Designing a minibinder against a PBP domain-containing protein

The target, a PBP domain-containing protein from an Acidobacteriota bacterium, has the sequence: MKRRFAVLAATAALGLGAASRAAADDVAVIVNRSNPVMAMTIVQLRSILLGGGAKWTGGGTITVVMTPAGQPERSGILRIVCGMSETDFNSGSGEHPKVFGTGPQVRQSVATTPGAVGFIKASEVDDSVKVVAVDGSSPGQPAYKLKTK

The starting binder, 93 residues long, has the sequence: MSEREREFRRRARRYRKRIRKLRKEIRRLRKKAKNPKNKKKIKRFSEEFNRDSDELLKTMNPENPEETAEELKSFLKSQRFLIRYLKRLLRRQ

Predicted starting complex, target first:
């Protein structure tokens, strides 16, 4: 029994180190803490970004919140989720995100907007917002797909 | 059969018809692709569209038709966006 406690403590320390390195490139999907959603698919994220006017289960409008064009988390989402450049995304009639200059400002907007979904670097997440799993994985896990690069 | 069930079945038929039309449009885009990069992109899109539309049709549920309809509506709008995007790519080739 005491040997199991020592192993768990060592595993926890290693897990923190690994999560920090993976989080450097990861883009988190964040929602308001009042939003019951826990997981989404890339298909659902793409539908939200390209379809426009999407709604949460229960009927609330989805408000997309992003950093400006050229930011790596935004470019990463457009490339990985939508398969397109910023220019091609802006040429379409899809969703027009609310834009805030920094990741912390995006996080703050999501924290105060019940219907928001945002995209920030995983390193900028705090407990004011909720992270959503994507295709069964969360930031820091090996299978997590949403990256800046 | 209840009126709710009849309405659900009519709605399901309309969505299946729209999906079939989009599959035909995607097949036409594949024929127009000339360079290897565009051929690969449209082939992947076609395979994803077929898989994703089949999965969404499986989630259609007469007990919660509004939720399923909203997700299908959003999906089909996004696929129309992607088809317009692919048409622009082909004009540039």
């Amino acid at each position: 029994m005491k040997r199991r406690f020592a192993v768990l403590a060592a595993t926890a320390a290693l897990g923190l180190g690994a999560a920090s390195r993976a989080a450097a490139d990861d883009v988190a999907v964040i929602v308001n803490r009042s939003n019951p959603v826990m997981a989404m698919t890339i298909v659902q994220l793409r539908s939200i970004l390209l379809g426009g006017g999407a709604k949460w289960t229960g009927g609330g409008t989805i408000t997309v919140v992003m950093t400006p064009a050229g930011q790596p988390e935004r470019s990463g989402i457009l490339r990985i989720v939508c398969g397109m450049s910023e220019t091609d995304f802006n040429s379409g009639s899809g969703e027009h995100p609310k834009v805030f200059g920094t990741g912390p400002q995006v996080r703050q907007s999501v924290a105060t907007t019940p219907g928001a979904v945002g995209f920030i670097k995983a390193s900028e997440v705090d407990d004011s917002v909720k992270v959503v799993a994507v295709d069964g994985s969360s930031p820091g896990q090996p299978a997590y797909k949403l990256k800046t690069k | 059969m209840s009126e709710r069930e009849r309405e659900f079945r009519r709605r399901a038929r309309r969505y299946r018809k729209r999906i079939r039309k989009l599959r035909k449009e995607i097949r036409r885009l594949r024929k127009k692709a000339k360079n290897p990069k565009n051929k690969k992109k449209i082939k992947r899109f076609s395979e994803e569209f077929n898989r994703d539309s089949d999965e969404l049709l499986k989630t259609m549920n007469p007990e919660n038709p509004e939720e399923t309809a909203e997700e299908l509506k959003s999906f089909l709008k996004s696929q129309r966006f992607l088809i317009r995007y692919l048409k622009r790519l082909l004009r540039r080739q």

The site on the target has two parts. One runs from the helix bearing V43, Q44, S47 and L50 into a glycine-rich loop, G52 to G59. The other includes M84, D88, F89 and the loop G92 to G94. The binder faces both mainly with its third helix. All structures and outcomes here are model predictions, and experiments might show something different. Each variant is built from and compared with the current lead, initially the starting binder.

Variant 1. With S74A+L82F+R88M, the binder is predicted to hold the target far less firmly. In the current lead, S74 hydrogen bonds to the backbone of target S47, L82 rests against target L50, and R88 hydrogen bonds to the backbone of target D88. The edits remove both polar groups and put a bulky ring in place of the leucine. No reliable bound structure emerges, so the loss cannot be traced to a particular contact, and the edits are dropped.

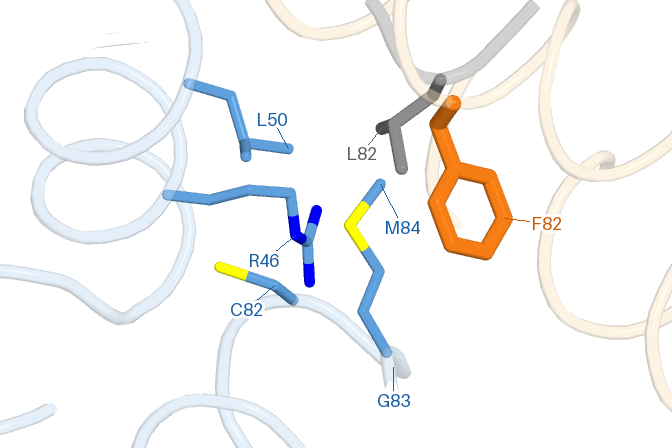
L82F near target R46, L50 and M84, with the old side chain gray, the new one orange and target residues blue. The close-ups each come from a single predicted structure, whose polar contacts are dashed; only those that persist from model to model count as bonds in the text.

Variant 2. Were the binder to take on F81W+R88H, the expected result would be a large loss of binding. Binder F81 nestles among target L50, M84, F89, G92, S93 and G94, whereas tryptophan keeps only L50, M84 and G92, suggesting that the larger ring fits poorly. Histidine, shorter than arginine, loses the bond to target D88, and binder S74 and R84 also lose their hydrogen bonds. New bonds from binder K77 and Y85 apparently do not compensate, and the current lead stands.

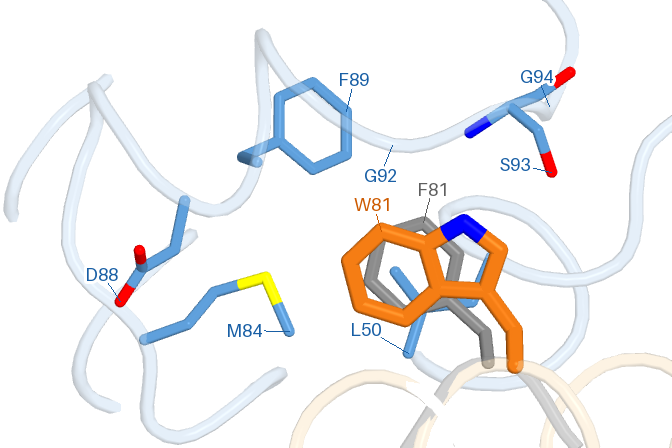
F81W among target L50, M84, F89 and G92 to G94.

Variant 3. When it comes to E67D+S74A+K77R, predicted binding gets better. Binder K77 only lies against target G51, but arginine adds hydrogen bonds to the backbone of G51 and G52. Glycines leave their backbone accessible to arginine's broad, hydrogen-donating tip, so this is a plausible source of the gain. It comes despite binder D67 giving up a hydrogen bond to target T57, which it still touches, and A74 giving up the one to target S47. This variant becomes the current lead, showing that S74A need not be harmful.

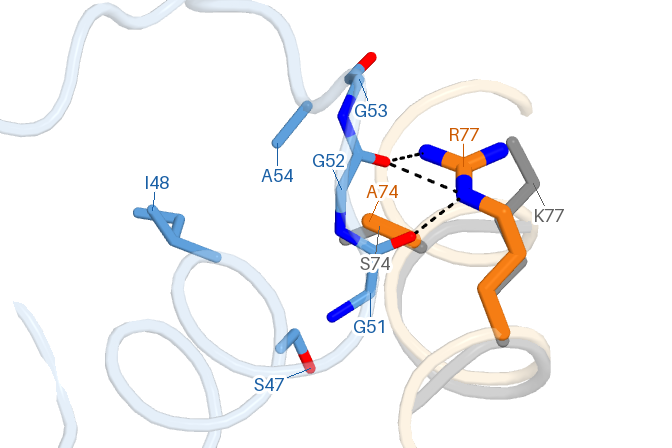
K77R and S74A beside target S47, G51, G52 and A54.

Variant 4. Swap in R23Q+N61T+E70N+S78A and the design ends up a stronger binder in the model. Binder positions 23 and 61 make no lasting target contact before or after. N70 settles against target K55, which the glutamate only grazes. A78 lies against target S47 and L50 as the serine does, and its methyl group may suit the nonpolar leucine better than a hydroxyl. No edit can be credited alone, and all four pass into the current lead.

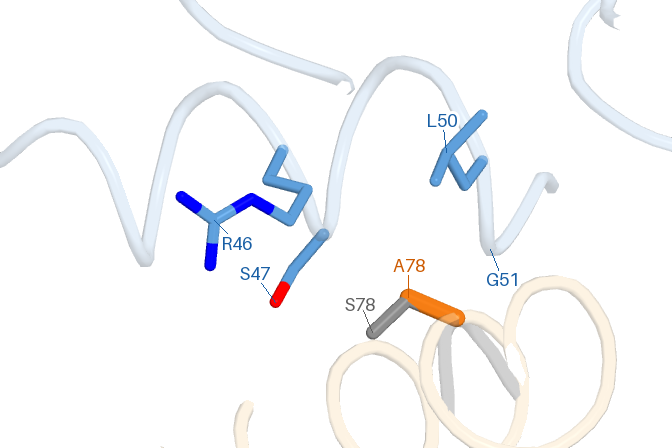
S78A facing target S47 and L50.

Variant 5. With P65V+Y85M, the binder is expected to hold the target more firmly. Binder position 65 stays clear of the target, though replacing proline could affect the third helix. Y85 lies against target M84 and D88, while the slimmer methionine touches only D88. Binder R77, A78 and F81 also give up contacts with target G51, S47 and S93 respectively, so the contacts do not explain the gain. Both edits join the current lead.

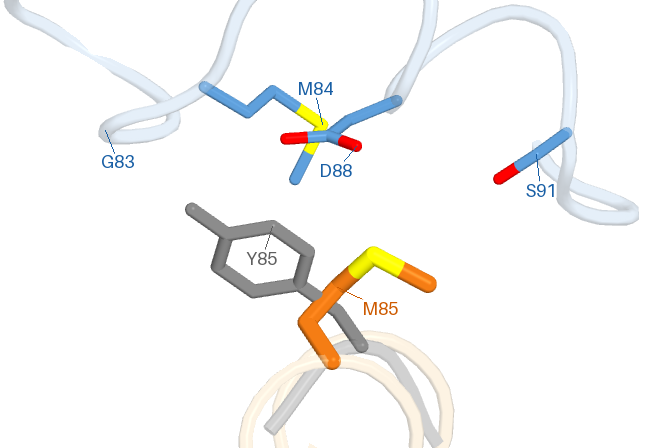
Y85M near target M84 and D88.

Variant 6. Adopting D52L+A78D+L82G+R88K would bring a large predicted loss of binding. In the current lead, binder D52 touches target V43, A78 and L82 both meet target L50, and R88 now hydrogen bonds to target S91. The variant yields no trustworthy pose. A likely difficulty is that target L50 is offered a charged aspartate and a glycine, which has no side chain and tends to weaken helices. The edits are discarded.

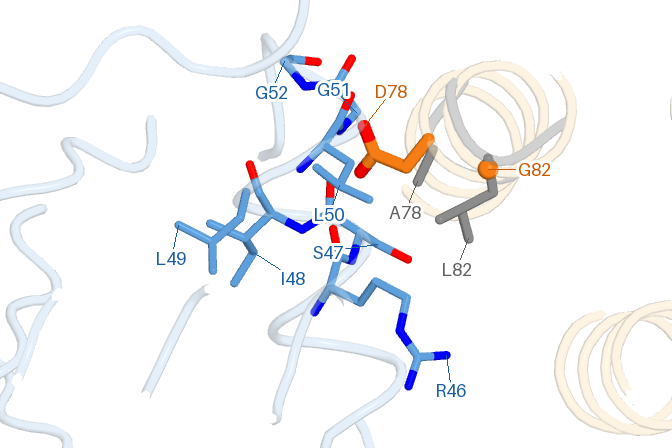
A78D and L82G near target S47 and L50, with the variant laid onto the earlier design's pose.

Variant 7. For L56K+N70E+F75H+R77T, computed binding gets worse. Binder position 56 remains out of contact, and glutamate at 70 loses target K55 despite their opposite charges. F75 lies against target V43, which the more polar histidine only brushes. Threonine at 77 still touches target G51 but lacks arginine's bond to G52. The binder also shifts, losing the contacts of D67 and E71 and bringing its R44 near the similarly charged target R46. The current lead is kept.

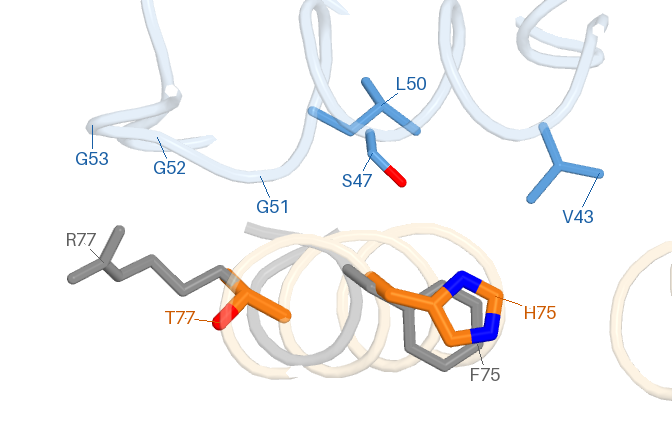
R77T and F75H beside target V43, S47, G51 and G52.

Variant 8. Put in A74H+R77H and the predicted result is a much weaker binder. Binder A74 sits against target S47 and A54. Histidine there leaves S47, touches G53 and A54, and bonds to the backbone of G52. H77 keeps contact with target G51 but loses arginine's bond to G52, and binder N70 comes off target K55. Two rings may be awkward against this loop, even though G52 still has a partner. Neither edit is retained.

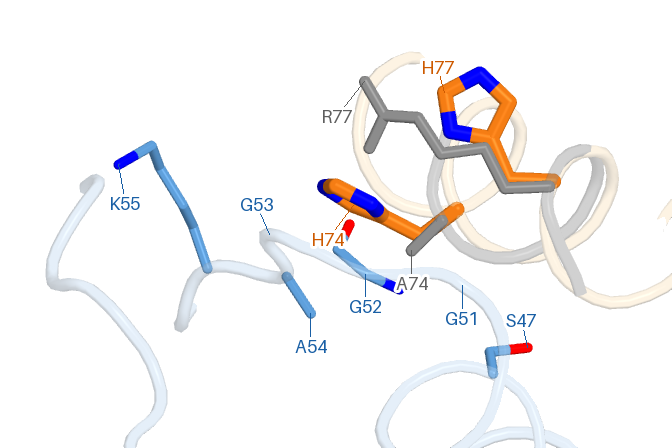
A74H and R77H along target S47 and G51 to K55.

Variant 9. With E71V+M85R, the modelled binder holds the target far less firmly. Valine cannot make the hydrogen bond from binder E71 to target Q44. R85 looks attractive: where methionine only touches target D88, it forms a salt bridge, touches M84 and bonds to the backbone of G83. Yet binder R88 loses target S91, F81 loses target F89, and N70 loses target K55. A new salt bridge evidently does not guarantee a better interface, and the current lead remains.

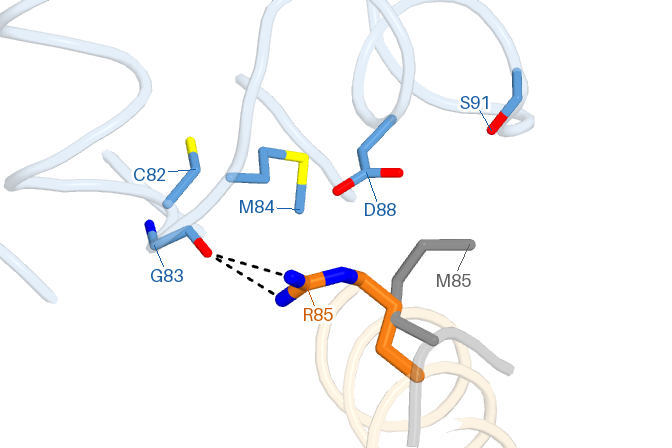
M85R near target G83, M84 and D88.

Variant 10. Were the binder to carry T59S+N70I+F75L, a large loss of binding would be expected. Binder position 59 is off the interface either way. Isoleucine at 70 loses target K55, and leucine at 75 leaves target V43 and only skims S47, so being nonpolar seems insufficient there. The binder moves, gaining a salt bridge from K41 to target D88 but losing hydrogen bonds to target Q44 and G58. The variant is set aside.

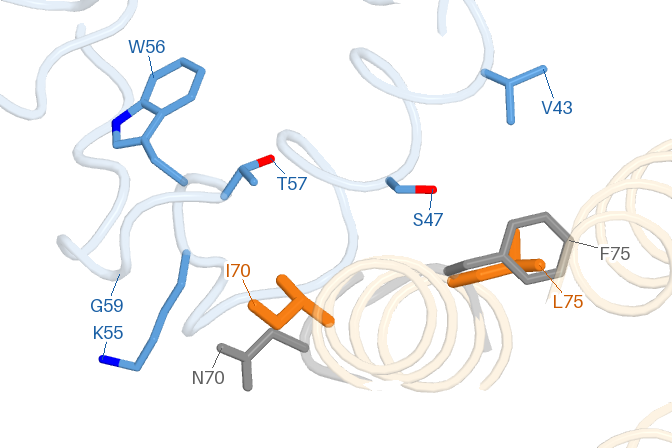
F75L and N70I near target V43, S47 and K55.

Variant 11. As for D52E+D67Y+A78V, predicted binding gets much worse. In the current lead, binder D52 touches target V43, D67 touches target T57 and bonds to the backbone of G58, and A78 meets target L50. Every replacement is larger, so crowding is possible, but without a dependable pose the cause stays uncertain. Nothing is carried forward.

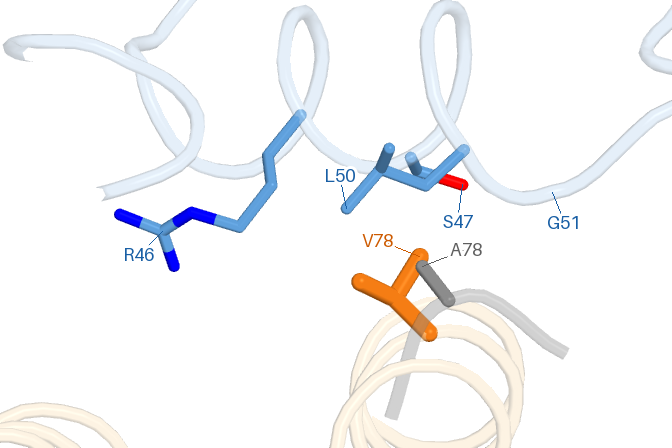
A78V facing target R46, S47 and L50.

Variant 12. Swap in E71Q+A74P+A78V+R88M and the binder comes out far weaker in the prediction. Q71 scarcely reaches target Q44, and M88 loses the bond to target S91. P74 adds contact with target G51, although proline tends to distort a helix. V78 touches target R46 as well as L50, but binder F81 loses target L50, F89 and G94. The extra bulk one turn away may be unseating that ring. The current lead is unchanged.

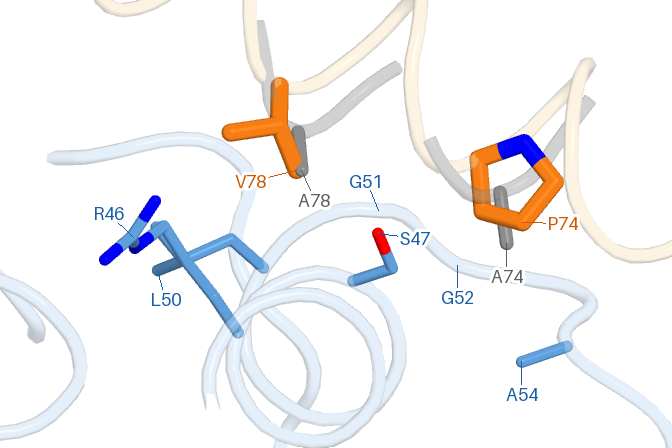
A74P and A78V against target R46, S47, L50 and A54.

Variant 13. With E71W+A74L+F81N, the binder is predicted to hold the target less firmly. W71 trades the hydrogen bond to target Q44 for broad contact with M40, Q44, I48 and W56, while L74 keeps target A54 but loses S47. N81 gives up the ring's nonpolar packing and instead bonds to the backbone of target L50 and G51. The binder shifts and gains a salt bridge from D52 to target R46. These new contacts may offset some of the lost packing, but the edits are not kept.

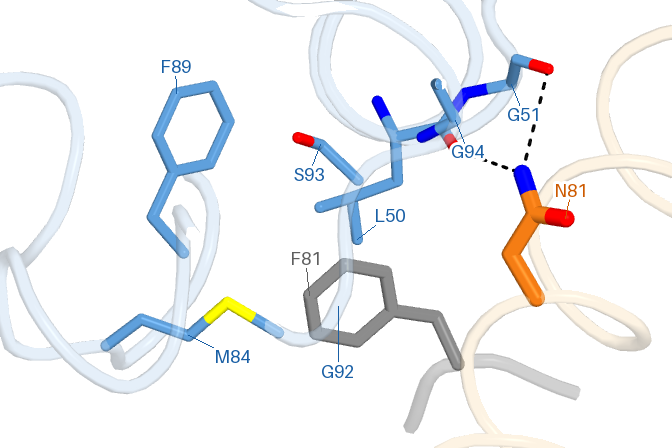
F81N near target L50, G51, M84 and F89.

Variant 14. Taking on A74V+F75M would leave computed binding about the same. V74 keeps target S47 and A54 and adds G51, and M75 preserves the contact with target V43, perhaps because methionine is long and flexible. The binder shifts, so that D67 and N70 leave the target loop while F45 meets target R46. With no clear gain, the current lead stays.

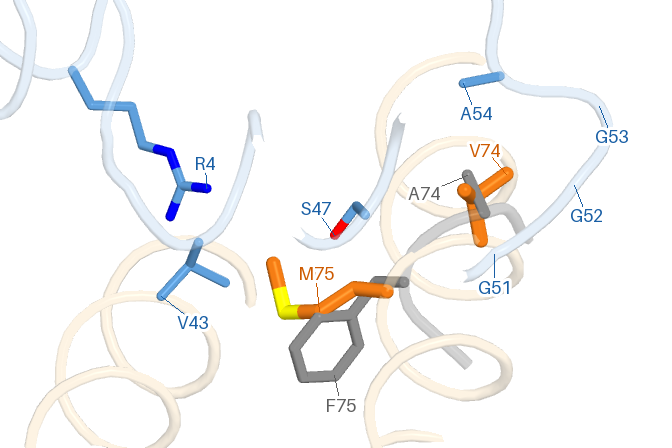
A74V and F75M beside target V43, S47, G51 and A54.

Variant 15. When it comes to D67Y+R77N+L82M+R88E, modelled binding gets much worse. Y67 lies against target W56 and T57 but lacks the bond to G58. N77 bonds to the backbone of target G51 instead of G52, and M82 keeps target L50 while adding R46. E88 loses target S91 and puts a negative charge in the neighborhood of target D88, which may be repulsive. These edits are dropped.

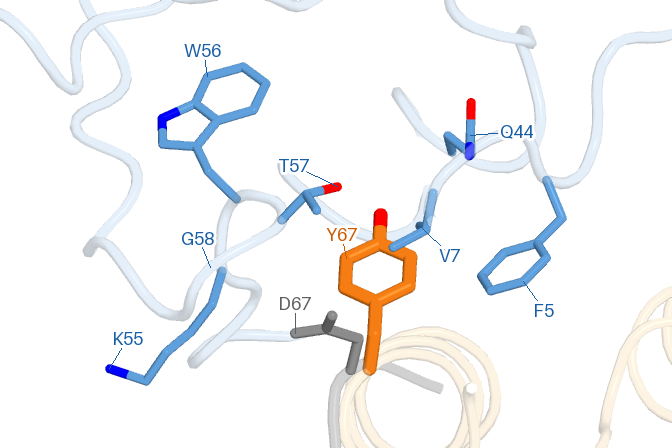
D67Y near target W56, T57 and G58.

The best design overall is variant 5, predicted to bind far better than the start. It carries R23Q+N61T+P65V+E67D+E70N+S74A+K77R+S78A+Y85M, and its interface is modelled with confidence.

Its sequence is: MSEREREFRRRARRYRKRIRKLQKEIRRLRKKAKNPKNKKKIKRFSEEFNRDSDELLKTMTPENVEDTANELKAFLRAQRFLIRMLKRLLRRQ

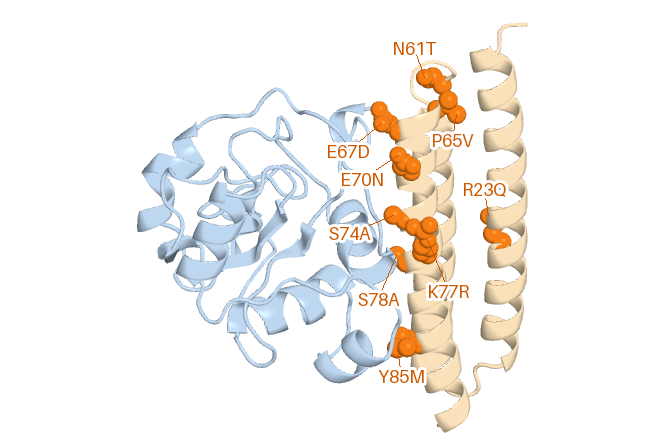
The whole final complex, with the target pale blue, the binder pale orange and side chains that differ from the start as orange spheres.

Because the edits come in groups, preferences at single positions are inferences. The predictions favor a nonpolar core on the binder's third helix: phenylalanine at 81 among target L50, M84, F89 and the nearby glycines, with alanine at 78 and leucine at 82 against target L50. Binder position 74 suits a small residue, alanine or possibly valine, and 75 suits phenylalanine or possibly methionine against target V43. Methionine serves at 85.

Around this core, the predictions favor polar side chains that reach the target: binder R77 to the backbone of target G52, E71 to target Q44, R84 to target S93 and R88 to target S91, with D67 and N70 along the target's K55 to G58 stretch. They disfavor bulk or charge at binder position 78, large residues or proline at 74, and replacing F81, L82 or either arginine at 77 and 88, even when the variant gains contacts elsewhere.